Minibinder design against a DinB-like domain-containing protein

The target is a DinB-like domain-containing protein from Actinomycetes.

Target sequence: MSNELALRLVDQLDWHWSHQLRPRLDGLTDDEYFWTPVPGAWTVHPGGGVDFSYPPPQPEPFTTIAWRLAHVIVGVLAMRAHWHFGGPAADYESWRYATDAATALRQLDDAYRRWNDGVRGLDDADLARPIGAAEGPWAEHPMTDLILHINREVIHHGAEIALLRDLYVHTHEKES

Starting binder sequence: MSEEIKDFFSSDEEAEKFAEALYEFFFEYMEEKASGSDPDPDMEAYAEEKGLSPEEKEMFERQLKRLIFLSRS

Here is the predicted structure of the unmutated complex.
Amino acid sequence: MSNELALRLVDQLDWHWSHQLRPRLDGLTDDEYFWTPVPGAWTVHPGGGVDFSYPPPQPEPFTTIAWRLAHVIVGVLAMRAHWHFGGPAADYESWRYATDAATALRQLDDAYRRWNDGVRGLDDADLARPIGAAEGPWAEHPMTDLILHINREVIHHGAEIALLRDLYVHTHEKES
Amino acid sequence: MSEEIKDFFSSDEEAEKFAEALYEFFFEYMEEKASGSDPDPDMEAYAEEKGLSPEEKEMFERQLKRLIFLSRS
């Protein structure tokens, strides 16, 4: 009944979260959250709508911090936590997308905690088990493949969000 | 395959055939995306080739969007 591998897998993401990603989001403002640096960007709108269509526009649109956070919160974390660990139901169509940065950060913190706690509870048998039909064409992959995928997605998109915030700060003069 | 697909079809065989078609199309979409900037395979033509009913086309599009959203990179 070994749990060591699960703890090592979660430690990769949790170290990044605690030391790099989450501190870089402290004090995120609504101006940053909704910043649309190019026309036609996909975003979360102040009324709670989210841009997403098939076929997508060509070329594929730029996405705002709001949109990237929504993808991480809902698609990467909340939906997966629900499917695999029994947390609150989550779906990208019915999600109540945050209309301000502070709410988005609370949603992110909650979704992250639910996923993180779920992984910490897994043993070696759990990690080797196929992830199941909810994961579509990857249903036969072991849980370790999913955990590594989630780690990549959070780190990858977290870096994008941090960069966009850094760019915003360096391209916007202090307002009186 | 999602529970929505399983519930939509009266038989496991029909659900499995639908899921196979969906995943084949999705991977073609993902391959085009990886190789270029224009991932736009013709879903309507593919749906007609597979003989999907209007209701099945709606479910197909819904499930395809779900997979694309989950796989956003």

Everything said here about structures and binding comes from computational prediction rather than measurement.

What does K65F+R72K do to the starting binder, our first parent sequence? The mutant is a poorer predicted binder. In helix 4, F65 keeps lysine's contacts with target F52 and Y54 and adds Y92. In the final loop, K72 gains a salt bridge to target E60, but loses arginine's contact with H71 and shifts its backbone hydrogen bond from H157 to H71.

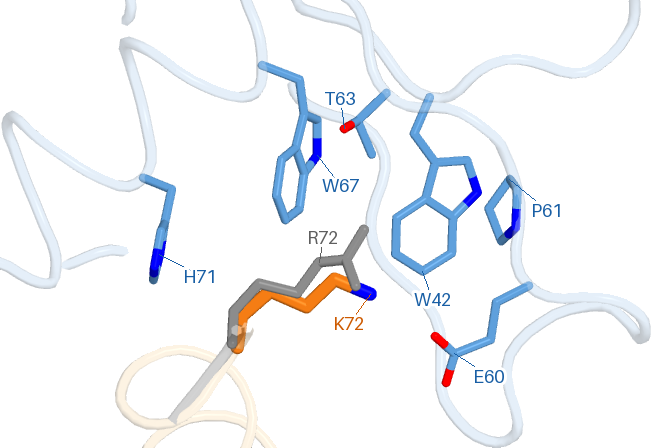
R72K near target E60, W67 and H71, with the old side chain gray, the new one orange and target residues blue. Only one of the repeated predictions is pictured each time, with dashes for its possible hydrogen bonds; the discussion ignores those that don't recur across predictions.

How does F25W+F26N fare in helix 2? The calculation strongly disfavors it and cannot place the binder reliably. Binder F25 only grazes target Y54, whereas F26 rests against P137 and W138, a nonpolar surface that a small amide would probably cover poorly.

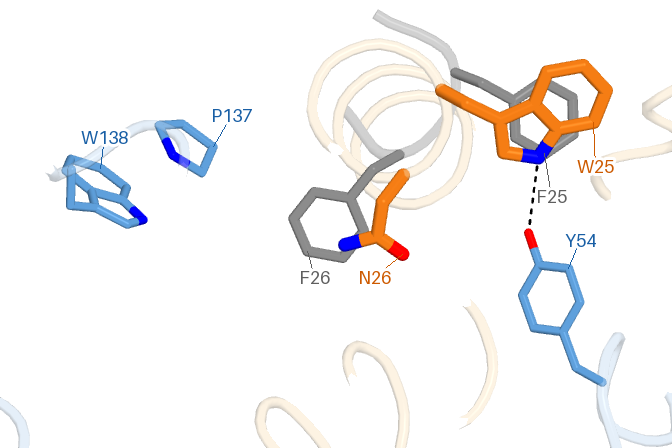
F25W and F26N beside target Y54, P137 and W138.

What about K65Y+R72N? This mutant is much less likely to bind, by the model, and its position is uncertain. Tyrosine may be too bulky beside target F52 and Y54, or asparagine too short to reach W67 and H71 as arginine does.

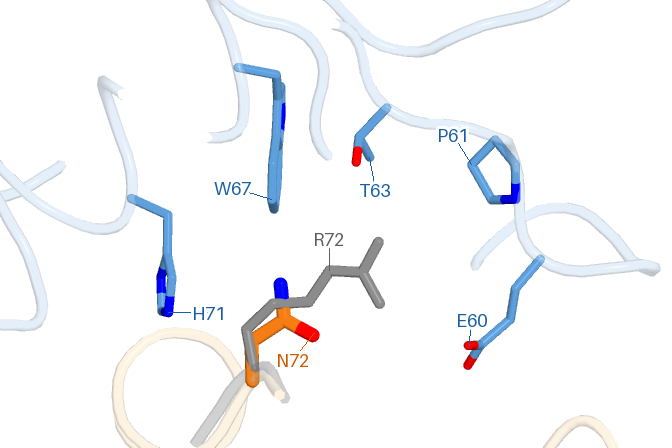
R72N near target E60, W67 and H71.

How does D40N+R66W compare with the parent sequence? It is disfavored by the calculation. Loop residue 40 stays at the edge of the interface. In helix 4, W66 retains arginine's contacts with target W83 and Y92 and adds M79 and D91, so wider contact alone is no guarantee of improvement.

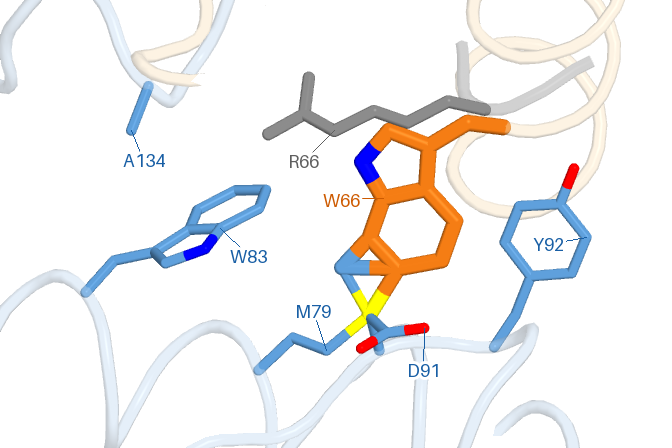
R66W among target M79, W83, D91 and Y92.

What follows from P39Y+K65W? The result is a far poorer predicted binder, with no dependable binding arrangement. The binder's loop residue P39 hardly reaches target Q58. Every mutant so far with a ring at 65 has lost ground, suggesting that slender lysine fits better, although other replacements accompany each one.

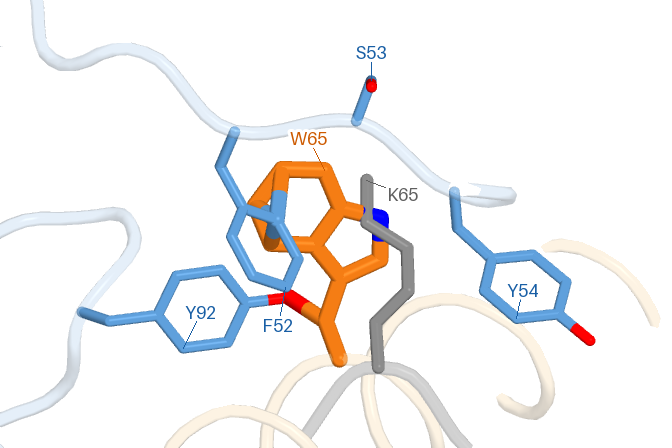
K65W beside target F52, Y54 and Y92.

How does the model judge Y23R+E61D? Binding becomes much less likely, and no convincing complex emerges. Binder E61 only skims target Y54, but Y23 in helix 2 lies over G136 and P137, which offer no negative side chain to pair with arginine.

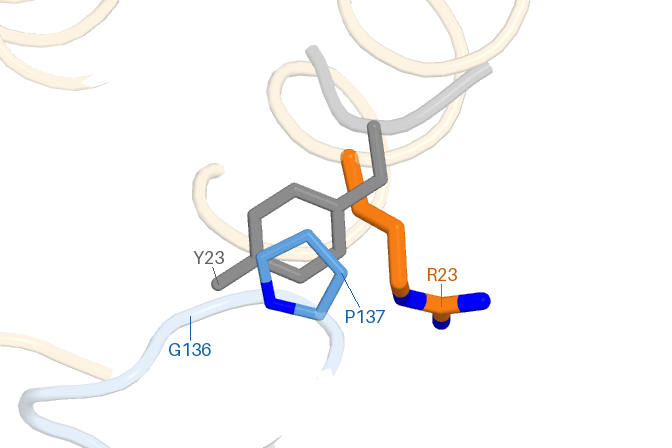
Y23R beside target G136 and P137.

What is the effect of P39L+F69H? The mutant is about as likely to bind as the parent sequence, which stays in place. L39 makes no lasting target contact. In helix 4, H69 preserves phenylalanine's contacts with target F52, H71 and Y92, and trades a backbone hydrogen bond to H71 for a bond to the G75 backbone. A polar ring seems acceptable here.

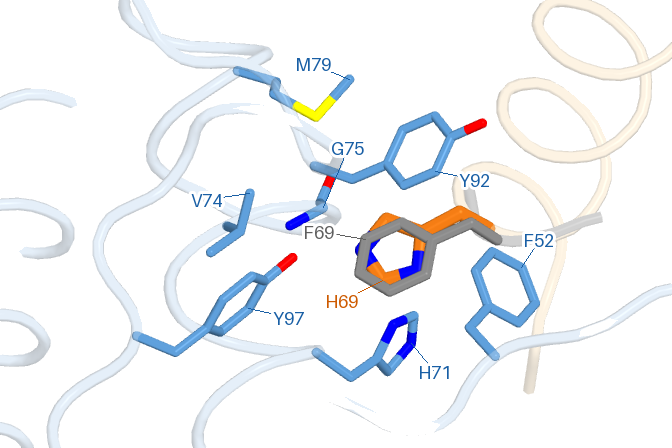
F69H among target F52, H71, G75 and Y92.

Where does Y23N+S73N stand? It is a poorer predicted binder. N23 still meets target P137 but loses G136, perhaps because it offers less nonpolar surface than tyrosine. The binder's last residue remains only loosely associated with target E153, H156 and H157.

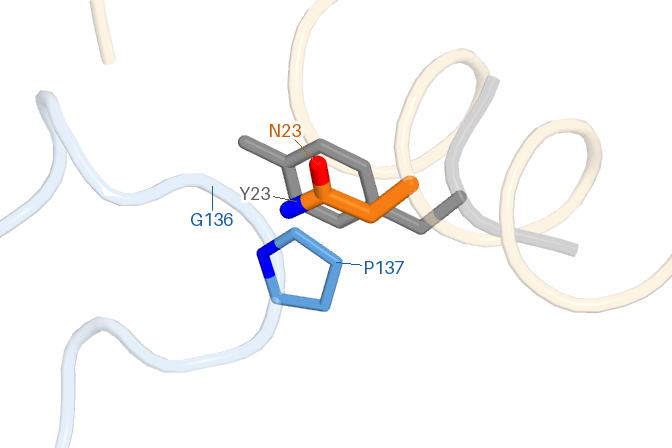
Y23N beside target G136 and P137.

What happens with F26N+K65Y? The calculation strongly disfavors the pair and finds no trustworthy placement. The replacements alter the binder where it meets target P137 and W138, and F52 and Y54, respectively. Each has already appeared in a much poorer mutant, so neither can be singled out.

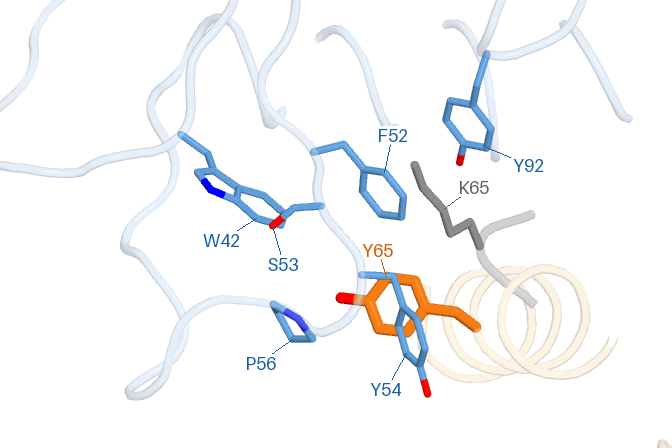
K65Y near target F52, Y54 and Y92.

How does S2L+L64S perform? By the model, it is less likely to bind. Near the binder's N-terminus, L2 lies against target A133, which serine only brushes. In helix 4, however, S64 gives up leucine's contact with target Y54, and uncovering that ring may cost more than L2 gains.

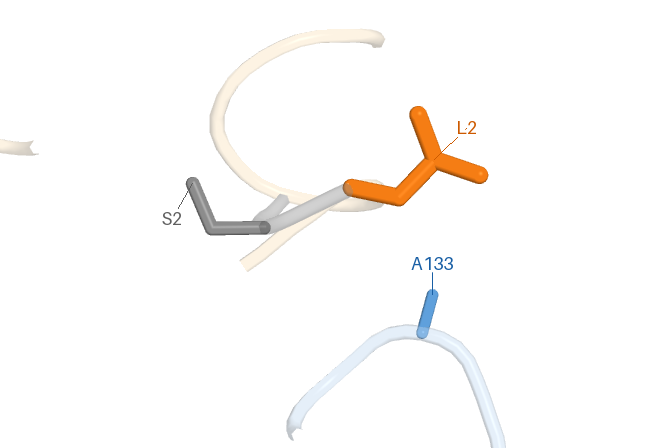
S2L beside target A133.

What comes of F69L+S71A in helix 4? The mutant is disfavored by the calculation. A71, like serine, scarcely reaches target W138. L69 keeps target F52 and Y92 and adds W67, but loses G75 and H71, including the backbone hydrogen bond. Since the histidine mutant holds its ground, a flat ring may be what matters at 69.

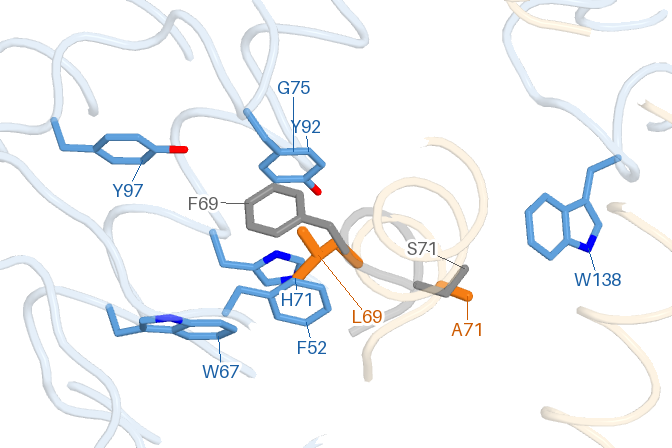
F69L and S71A with target F52, W67, H71, Y92 and W138.

And F25W+L70Q? This is a poorer predicted binder. W25 hydrogen-bonds to target Y54, while binder P41 loses its backbone bond to that residue. In helix 4, Q70 keeps target W83 but loses leucine's contacts with G75 and M79, plausibly because an amide suits this nonpolar patch less well.

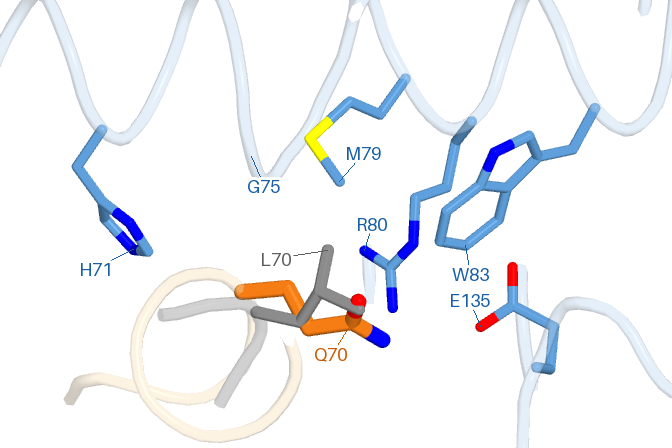
L70Q near target G75, M79 and W83.

What does the calculation make of F27L+S71N? It favors this mutant, which becomes the parent sequence. In helix 2, L27 meets target P137 and W138 as phenylalanine does, so a ring appears unnecessary there. N71, longer than serine, now rests against target W138, and binder F69 gains W67. The fuller contact may explain the gain, though neither replacement is tested alone.

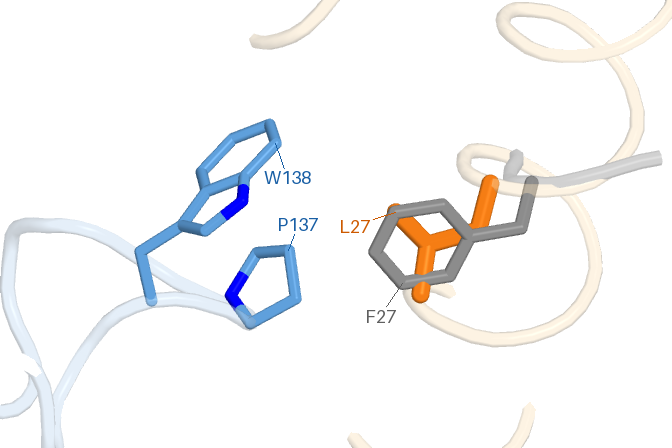
F27L beside target P137 and W138.

How does M43Y+F69Y measure up to this new parent sequence? Predicted binding is essentially unchanged, and neither replacement is kept. In helix 3, Y43 lies against target Y54 as methionine does. Y69 loses target V74 and G75 but holds F52, W67, H71 and Y92, again consistent with a preference for a ring.

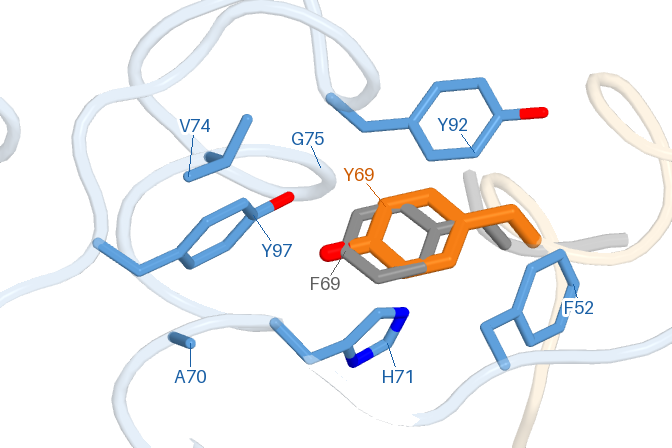
F69Y among target F52, H71, V74, G75 and Y92.

What does D40Y+L70M bring? The mutant is a better predicted binder and takes over as the parent sequence. Where aspartate has no stable contact, Y40 lies along target P56, Q58 and E60 and hydrogen-bonds to E60. M70 keeps target M79 and W83 and exchanges G75 for R80, to which its backbone also hydrogen-bonds. Unlike glutamine, methionine offers length while staying nonpolar. Either replacement, or both, could be responsible.

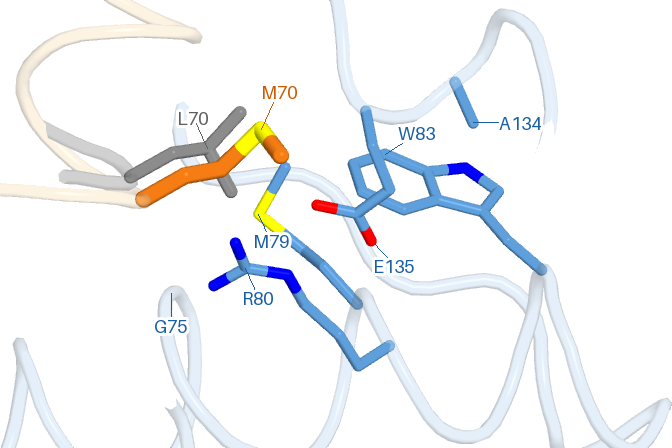
L70M near target M79, R80 and W83.

What is the outcome of Y29K+R66V? The model finds binding less likely. In helix 2, K29 loses tyrosine's contact with target Y54. V66 retains target Y92 but no longer reaches M79 or W83. With both the valine and tryptophan mutants disfavored, arginine's long, flexible chain may fit this site best.

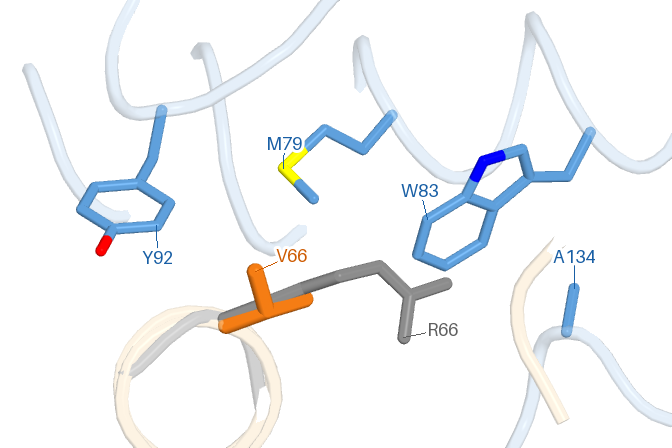
R66V near target M79, W83 and Y92.

How does Y23L+S73T turn out? The calculation rates it level with the parent sequence, which is retained. L23 covers target G136 and P137 as tyrosine does, and T73 stays peripheral. Set beside the arginine and asparagine mutants, this suggests that position 23 needs nonpolar bulk, with or without a ring.

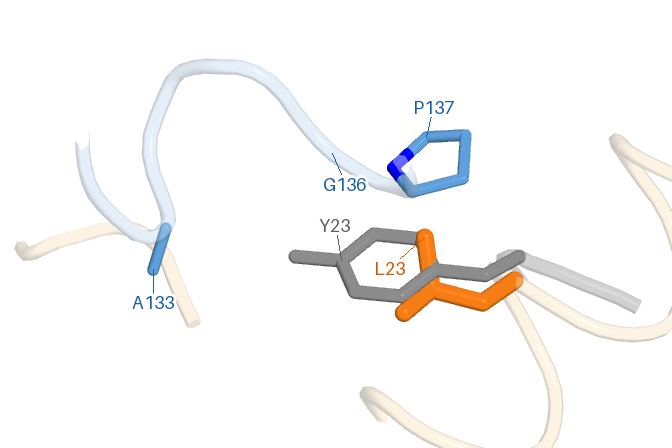
Y23L beside target A133, G136 and P137.

The best design overall carries F27L+D40Y+L70M+S71N. It is a far better predicted binder than the starting sequence, and its interface is modelled with confidence.

Final binder sequence: MSEEIKDFFSSDEEAEKFAEALYEFFLEYMEEKASGSDPYPDMEAYAEEKGLSPEEKEMFERQLKRLIFMNRS

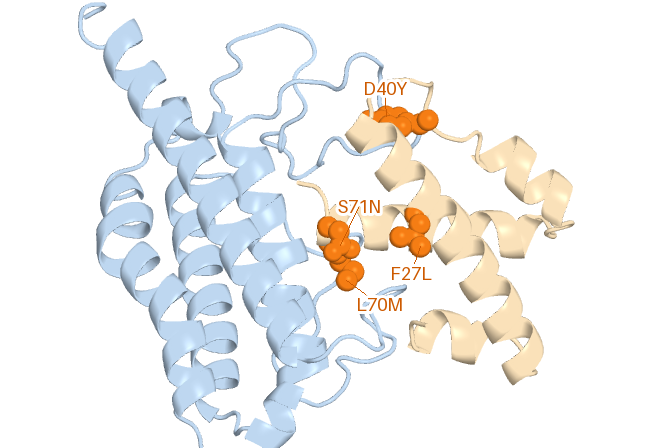
The final complex, with the target pale blue, the binder pale orange and side chains that differ from the start as orange spheres.

What does this target want from a binder? Because the replacements come in pairs, single-position preferences remain inferences. In binder helix 4, the predictions favor an aromatic ring at 69 among target F52, W67, H71 and Y92, and methionine at 70 against M79, R80 and W83. They also favor keeping the long, flexible K65 and R66, with R72 in the following loop. Asparagine suits binder position 71, where the final model has it touching target W138 and hydrogen-bonding to R80.

Across the target's G136, P137 and W138, the predictions favor nonpolar bulk at binder positions 23, 26 and 27, with leucine sufficient at 23 and 27. They favor keeping target Y54 covered by binder Y29, M43 and L64, and placing tyrosine at 40 beside target P56, Q58 and E60. The disfavored mutants point to what to avoid in the binder: rings at 65, tryptophan or valine at 66, leucine at 69, shorter side chains at 72, and charged or small polar side chains in place of the hydrophobic contacts at 23, 26, 29, 64 and 70.